Nanobody variants against an alpha-D-phosphohexomutase C-terminal domain

A tyrosine set among lysine and arginine side chains marks the site, which lies mainly on β-strands of an alpha-D-phosphohexomutase C-terminal domain-containing protein from Prevotellaceae. All structures and binding outcomes described here are computed rather than measured.

Target sequence: MALFLTGLAKKKCKVSELRATFPNYTIAKNRIDLTPDTDIDAILHNIKDIYANDSNATVNDIDGVKIDFPDSWVHLRKSNTEPIIRVYSEAATIEQADALAKKITDIVN

Starting nanobody (VHH): QVQLQESGGGLVQAGGSLRLSCAVSGITFSNADMYWYRQAPGKQRELVAIIFSNLYTMYADSAKGRFTISRDNTKNTVYLQMDNLKPEDTAVYYCNAEYRNREYWGQGTQVTVSS

The two are predicted to dock like this:
């Protein structure tokens, strides 16, 4: 990271060249295990409402709930066969994507 | 027994295209969620694209606009159309199925993009 920034300053690199030196984004796959009696649709609605009030988030509920942030996103879908919520996320690193998924999981708890 | 068989990999020049296929047997394919992963040498395996049983799709940022995932439930086959290929797309590409909360993997197919 620090070498990358130093390289930009000395070479006047274009943004596209700087992006070539970072790892590409990847999607993390996680899940939230629930009890069979849990109302998953109510949980998804609550998460939608929380982030609908967040000025840094854009919420889409066409298929489950997708929340877009400036440099990341998380998408929640209920399973048709199991009492679980599938959580897909993408951020600059897999670790950041997993952290975003954990933040959502902590809300559902 | 569940089997996933990838095909369509190979060597292609940068800017070129390839279409990967994965034929699936041993599950009710129309109820499975299908994934493409890739693993470049020395890197962790990464998710590239998803197509769900309801046909909704998701793409990693690195694949958006260049790759298209699709499925044909009559042929029990998932596809990955890869256009405008770049050397950083060089990897082994793996098909993955999620069915009834279990995952199944193919053996992978090599994609090599020369500069």
């Amino acid at each position: 990271m620090a070498l990358f920034l130093t390289g930009l300053a000395k070479k006047k690199c274009k943004v596209s060249e700087l992006r070539a030196t970072f790892p590409n984004y990847t999607i993390a796959k996680n899940r939230i295990d629930l009890t069979p009696d849990t109302d998953i649709d109510a949980i998804l609605h609550n998460i939608k409402d929380i982030y609908a009030n967040d000025s840094n988030a854009t919420v889409n509920d066409i298929d489950g709930v997708k929340i877009d942030f400036p440099d990341s996103w998380v998408h929640l879908r209920k399973s048709n066969t199991e009492p679980i919520i599938r959580v897909y996320s993408e951020a600059a690193t897999i670790e950041q994507a997993d952290a975003l998924a954990k933040k959502i999981t902590d809300i559902v708890n | 027994q569940v089997q996933l068989q990838e095909s369509g990999g190979g060597l292609v020049q940068a800017g070129g295209s390839l279409r990967l296929s994965c034929a699936v047997s041993g599950i009710t394919f129309s109820n499975a969620d299908m994934y493409w992963y890739r693993q470049a040498p020395g890197k962790q395996r990464e998710l590239v694209a998803i197509i769900f049983s309801n046909l909704y799709t998701m793409y990693a940022d690195s694949a958006k606009g260049r790759f298209t995932i699709s499925r044909d439930n009559t042929k029990n086959t998932v596809y990955l159309q890869m256009d405008n290929l770049k050397p950083e797309d060089t990897a082994v590409y793996y098909c993955n199925a999620e069915y009834r909360n279990r995952e199944y993997w193919g053996q992978g197919t090599q994609v090599t993009v020369s500069s």

Numbering is sequential along each chain and follows no antibody scheme. In the starting model, that tyrosine, target Tyr88, meets binder Tyr35 from CDR1 and Ile50, Phe52 and Met58 from CDR2. In CDR3, Glu98 forms salt bridges with target Lys29 and Arg86, and Glu103 also pairs with that lysine. Each variant is made from, and compared with, the best design so far, called the current lead.

(1) As a variant of the starting design, I50L/F52L/Y59W is predicted to be a far weaker binder. In the original CDR2, Ile50 and Phe52 rest against target Tyr88, Phe52 also meets target Arg77, and Tyr59 only grazes the surface. The variant cannot be placed reliably on the target, so its contacts offer no explanation and no single mutation can be blamed.

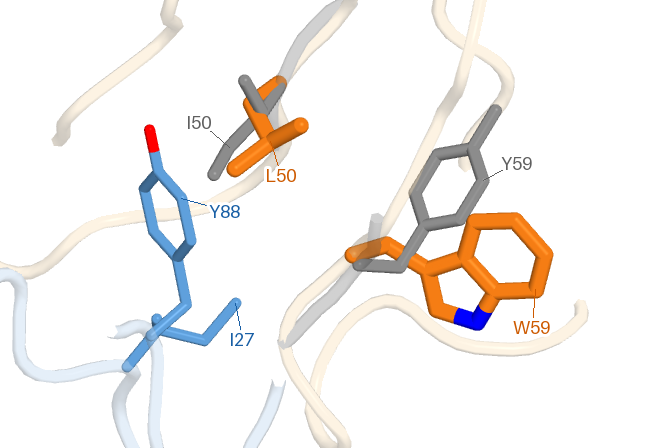
Y59W and I50L overlaid on the earlier pose near target Ile27 and Tyr88, with old side chains gray, new ones orange and target residues blue. Each close-up shows one of several predicted models, with close polar atoms joined by dashes; only those that persist from model to model count as bonds in the text.

(2) Introducing F52N, N54D and R100K is expected to raise binding greatly. In CDR2, Asn52 hydrogen-bonds to target Tyr88 in place of the phenylalanine's packing, while position 54 trades a hydrogen bond with target Asp63 for a salt bridge to Arg77 and contact with Asn80. In CDR3, Lys100 makes a backbone hydrogen bond to target Glu82, where arginine had no lasting contact. The pose shifts, and binder Asp33 pairs with target Arg86. Polar and acidic groups plausibly suit this basic surface, although the individual contributions are unresolved. This variant becomes the current lead.

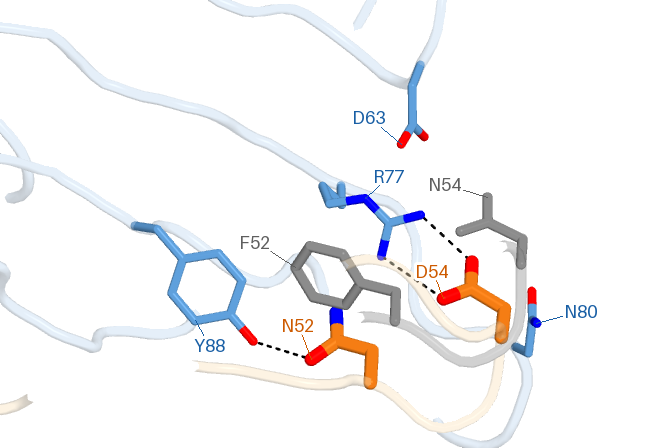
N54D and F52N with target Asp63, Arg77, Asn80 and Tyr88.

(3) The prediction for Y35F is a much worse binder. In CDR1, Tyr35 lies against target Lys29 and Tyr88 and hydrogen-bonds to the latter. Phenylalanine keeps the packing and reaches target Ile27, but lacks the hydroxyl. The pose shifts, binder Asp33 moves from target Arg86 to Arg77, and binder Ile50 and Asn52 lose contacts with target Tyr88. The hydroxyl therefore appears to matter.

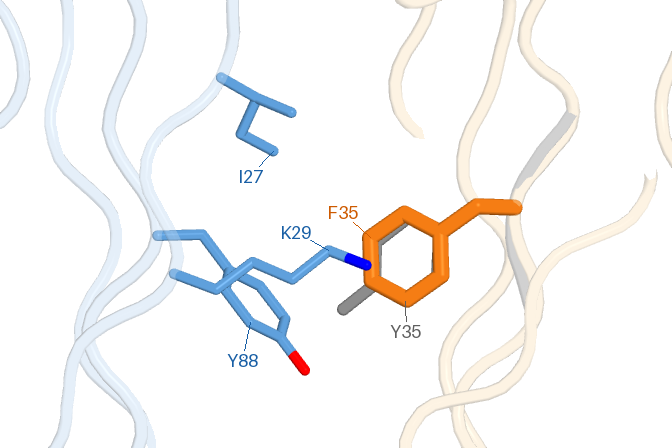
Y35F with target Ile27, Lys29 and Tyr88, the old binder overlaid on the new pose.

(4) As a variant of the current lead, N31G is modelled as a roughly equally effective binder. Asn31 in CDR1 leans on target Thr81, which glycine hardly reaches, while binder Glu98 gains packing against target Lys29. The contact with the threonine seems dispensable, but the mutation is not kept.

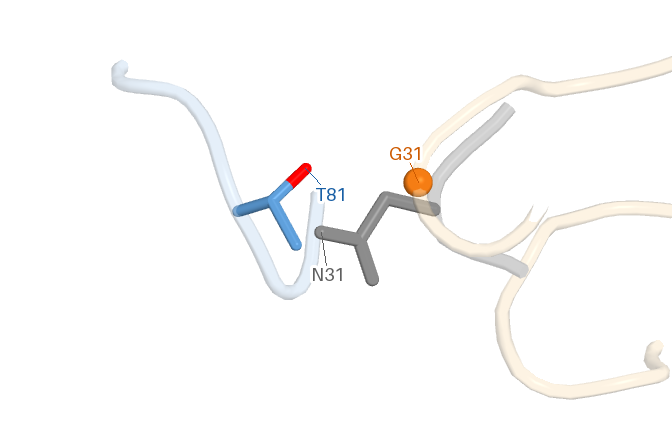
N31G beside target Thr81.

(5) Introducing D33W is predicted to lower binding sharply. Asp33 in CDR1 forms a salt bridge with target Arg86, and the tryptophan variant has no dependable pose. Lost charge pairing, added bulk or both could be responsible.

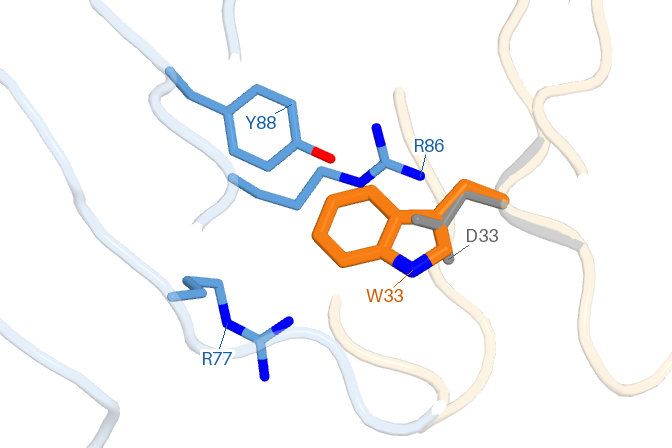
D33W overlaid on the earlier pose, with target Arg77, Arg86 and Tyr88.

(6) For N52K, the computed result is a far worse binder. Asn52 in CDR2 hydrogen-bonds to target Tyr88, whereas no convincing complex emerges with lysine. A long, positive side chain is probably ill suited to a spot near target Arg77 and Arg86.

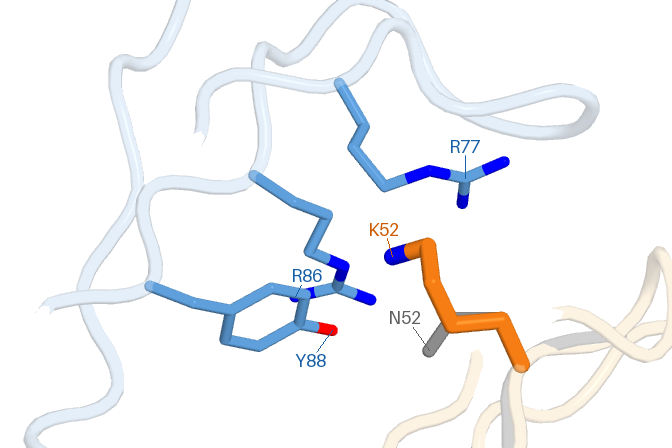
N52K overlaid on the earlier pose, with target Arg77, Arg86 and Tyr88.

(7) As a variant of the current lead, Y56F is predicted to be a stronger binder. This CDR2 ring gives up its hydrogen bond to target His75 but still sits against His75, Arg77 and Tyr88. No new contact explains the gain; possibly the bond did not repay the cost of stripping water from the hydroxyl. Phe56 is carried forward.

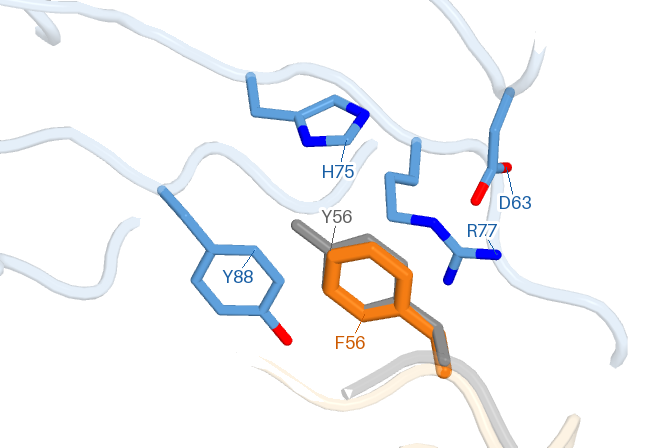
Y56F with target Asp63, His75, Arg77 and Tyr88.

(8) Introducing N96W is expected to lower binding greatly. Asn96, at the base of CDR3, accepts a hydrogen bond from target Lys29. The variant has no reliable pose, perhaps because an indole cannot replace the amide oxygen and needs much more room.

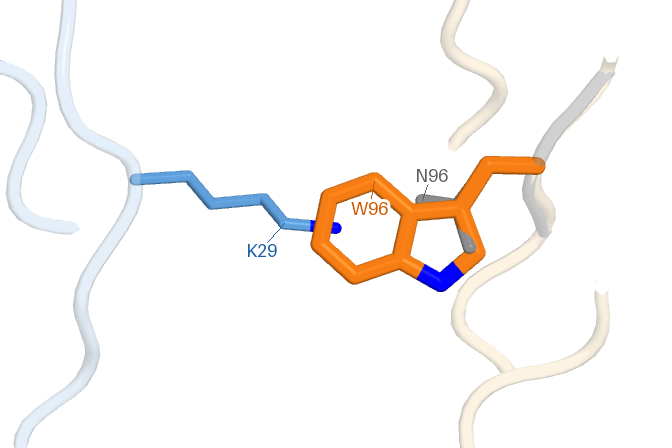
N96W overlaid on the earlier pose, with target Lys29.

(9) The prediction for K100R is an essentially neutral change. Either residue at this CDR3 position makes the backbone hydrogen bond to target Glu82, which suggests that the choice of basic side chain matters little. The current lead keeps Lys100.

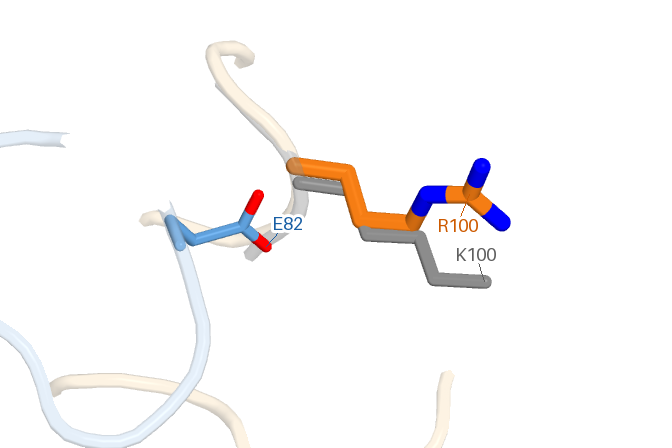
K100R beside target Glu82.

(10) As a variant of the current lead, D54H/E98W/Y99R is computed to be a far weaker binder. It removes the carboxylates that pair CDR2 Asp54 with target Arg77 and CDR3 Glu98 with target Lys29, Arg31 and Arg86. Binder Tyr99 only brushes target Glu82. With no trustworthy pose for the variant, the loss cannot be apportioned among the mutations.

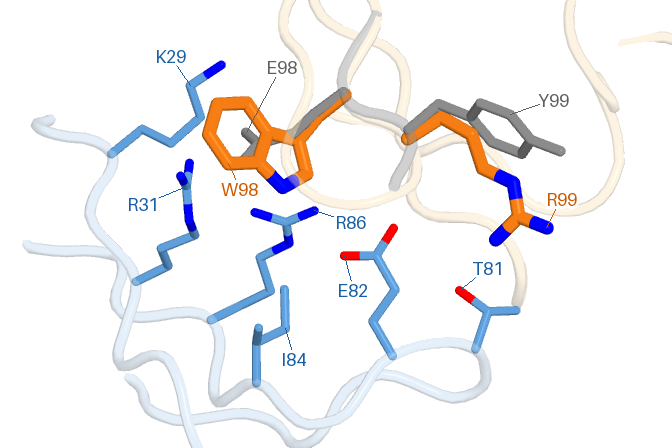
E98W and Y99R overlaid on the earlier pose, with target Lys29, Arg31, Thr81, Glu82, Ile84 and Arg86.

(11) Introducing Y35F, now alongside Phe56, is predicted to lower binding sharply again. The CDR1 ring still contacts target Lys29 and Tyr88, and only its hydrogen bond to Tyr88 disappears. This strengthens the inference that the hydroxyl is valuable here, although the same substitution helps at binder position 56.

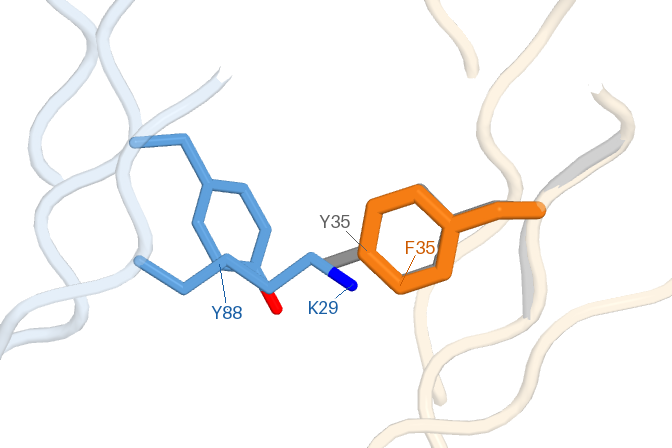
Y35F with target Lys29 and Tyr88, the old binder overlaid on the new pose.

(12) For E98W alone, the modelled result is a better binder. The CDR3 glutamate's salt bridges to target Lys29, Arg31 and Arg86 give way to tryptophan packing across Lys29, Asn30 and Arg31. Binder framework Tyr37 gains a hydrogen bond to target Lys29, and binder Asn52 settles against target Arg86 and Tyr88. A broad indole can lie along lysine and arginine side chains, which may outweigh the lost charge pairing. The loss in variant 10 thus seems to require D54H, Y99R or both. Trp98 joins the current lead.

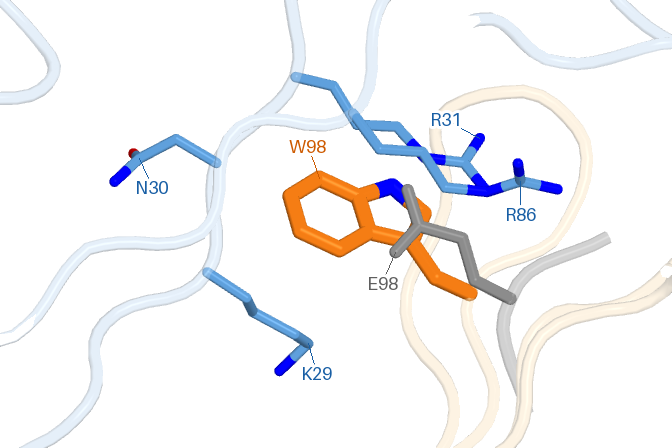
E98W with target Lys29, Asn30, Arg31 and Arg86.

(13) As a variant of the current lead, N52F/F56Y/E103D is expected to be a much weaker binder. In CDR2, it removes the amide that hydrogen-bonds to target Arg77 and Tyr88 and restores the hydroxyl near target His75. In CDR3, it shortens the acid that pairs with target Lys29. Any of these could contribute, and the pose is too uncertain to distinguish them.

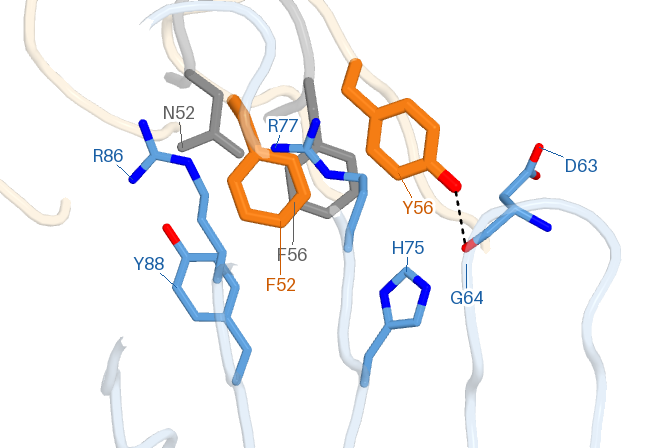
F56Y and N52F with target Asp63, Gly64, His75, Arg77, Arg86 and Tyr88.

(14) Introducing D33S, S53A and Y99T is predicted to lower binding. Target Arg86 loses its salt bridge with CDR1 Asp33 and its hydrogen bond with CDR2 Ser53. The nanobody adopts a different pose, in which Ser33 just reaches the target's own Asp54, and neither Ala53 nor CDR3 Thr99 holds a contact. Weaker engagement of the arginine is a plausible cause, though no mutation is isolated.

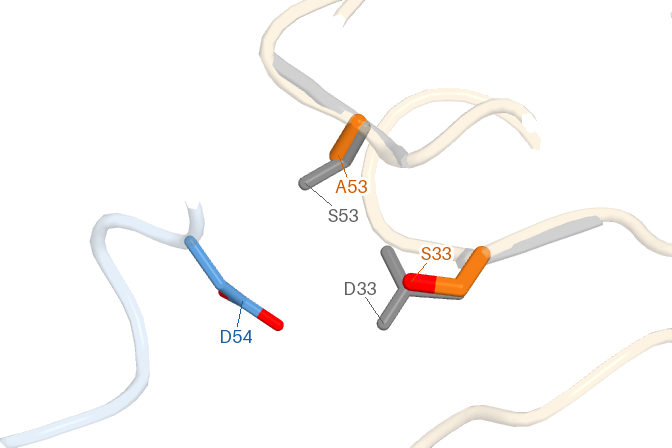
D33S and S53A with target Asp54, the old binder overlaid on the new pose.

(15) The prediction for Y35H/N52D/N96I is a far worse binder. In a changed pose, CDR1 His35 hydrogen-bonds to target Lys29, whereas Tyr35 bonded to target Tyr88. CDR2 Asp52 forms a salt bridge with target Arg77 and keeps the bond to Tyr88, but CDR3 Ile96 loses touch with target Lys29. The new salt bridge evidently does not make up for the other changes.

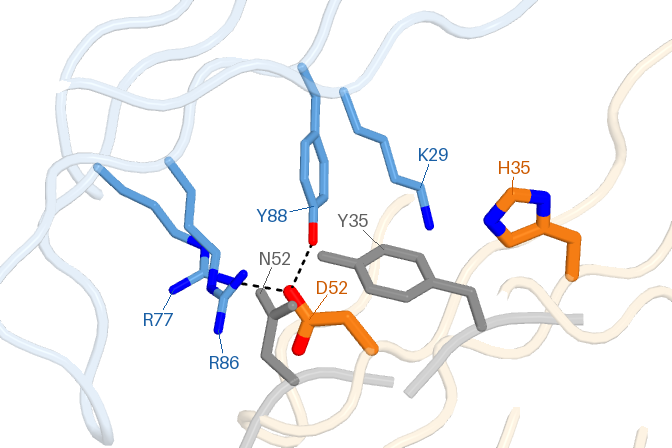
N52D and Y35H with target Lys29, Arg77, Arg86 and Tyr88.

(16) As a variant of the current lead, N96Q is modelled as a far weaker binder. Glutamine retains the amide with which CDR3 Asn96 bonds to target Lys29, yet no well-defined complex results. Together with N96W, this suggests that the position has little tolerance for a longer side chain.

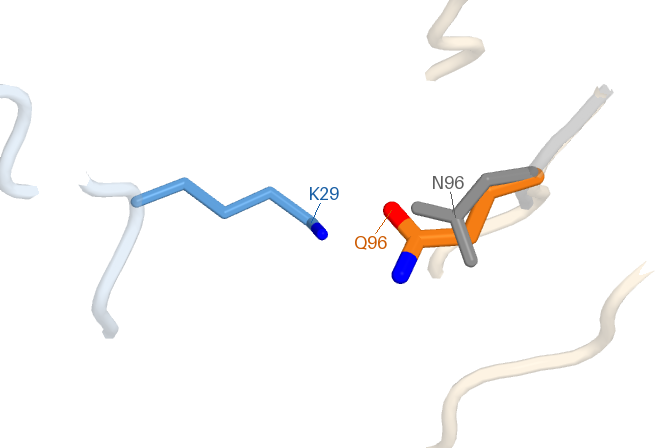
N96Q overlaid on the earlier pose, with target Lys29.

(17) Introducing N52L is expected to lower binding greatly. Leucine preserves this CDR2 position's packing against target Arg86 and Tyr88 but cannot hydrogen-bond to Arg77 or Tyr88. Binder Asn31, Phe56 and Trp98 also lose packing against target Thr81, Tyr88 and Asn30, respectively. Since leucine is close to asparagine in size, polarity is probably what is missing.

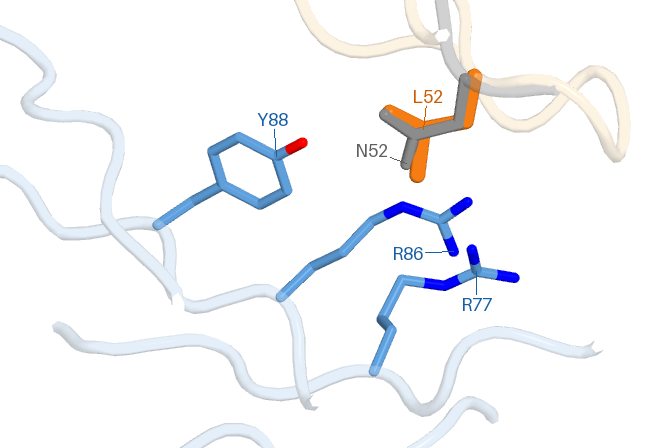
N52L with target Arg77, Arg86 and Tyr88.

(18) For F56Y/W98E/K100R, the computed result is a much worse binder. CDR2 Tyr56 regains its hydrogen bond to target His75, CDR3 Glu98 regains its salt bridges, and binder Arg100 keeps the backbone bond to target Glu82. The tryptophan's packing is lost, as are the bond from binder Tyr37 to target Lys29 and the packing of binder Asp33 and Asn52 against target Arg86. Variants 7, 9 and 12 point to the reversions at 56 and 98 as the likely causes.

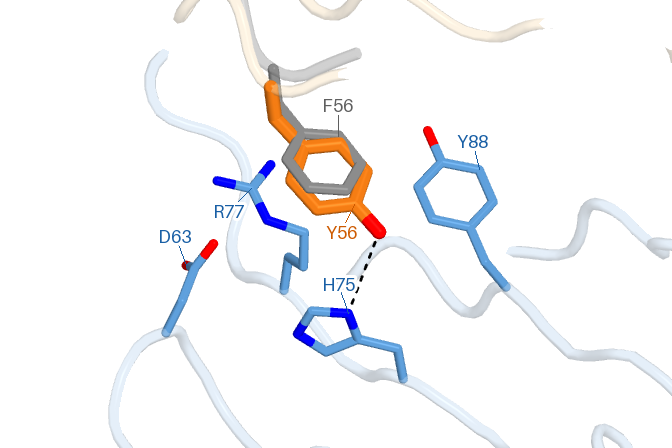
F56Y with target Asp63, His75, Arg77 and Tyr88.

The best design overall is variant 12, which carries F52N, N54D, Y56F, E98W and R100K. It is predicted to bind far better than the starting nanobody, and its interface is modelled with confidence.

Final sequence: QVQLQESGGGLVQAGGSLRLSCAVSGITFSNADMYWYRQAPGKQRELVAIINSDLFTMYADSAKGRFTISRDNTKNTVYLQMDNLKPEDTAVYYCNAWYKNREYWGQGTQVTVSS

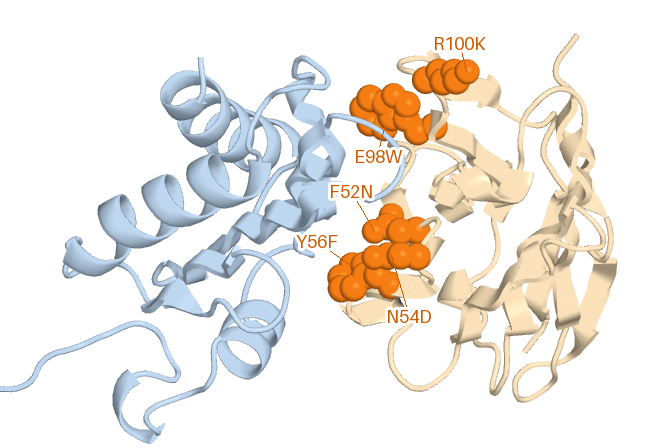
The whole final complex, with the target pale blue, the binder pale orange and side chains that differ from the start as orange spheres.

The predictions favor a binder that surrounds target Tyr88 with both hydrogen bonds and nonpolar packing. On the binder, this means tyrosine with its hydroxyl at 35, a compact amide at 52 and phenylalanine at 56, with Ile50 and Met58 alongside. Target Arg86 and Arg77 are met by short acids at binder positions 33 and 54, respectively, with binder Ser53 also bonding to the former. Target Lys29 is engaged by binder Tyr37, Asn96 and Glu103, while tryptophan is preferred to glutamate at 98, so a basic patch is not always best served by another acid. Binder positions 31 and 100 tolerate the substitutions tried.

The predictions disfavor removing the hydroxyl at binder position 35, placing tryptophan at 33, putting lysine or leucine at 52, and enlarging Asn96 even by a methylene. Preferences at 50, 53, 54 and 103 are less certain, because those positions change only in combination, and the roles of Tyr37 and Met58 rest on modelled contacts alone.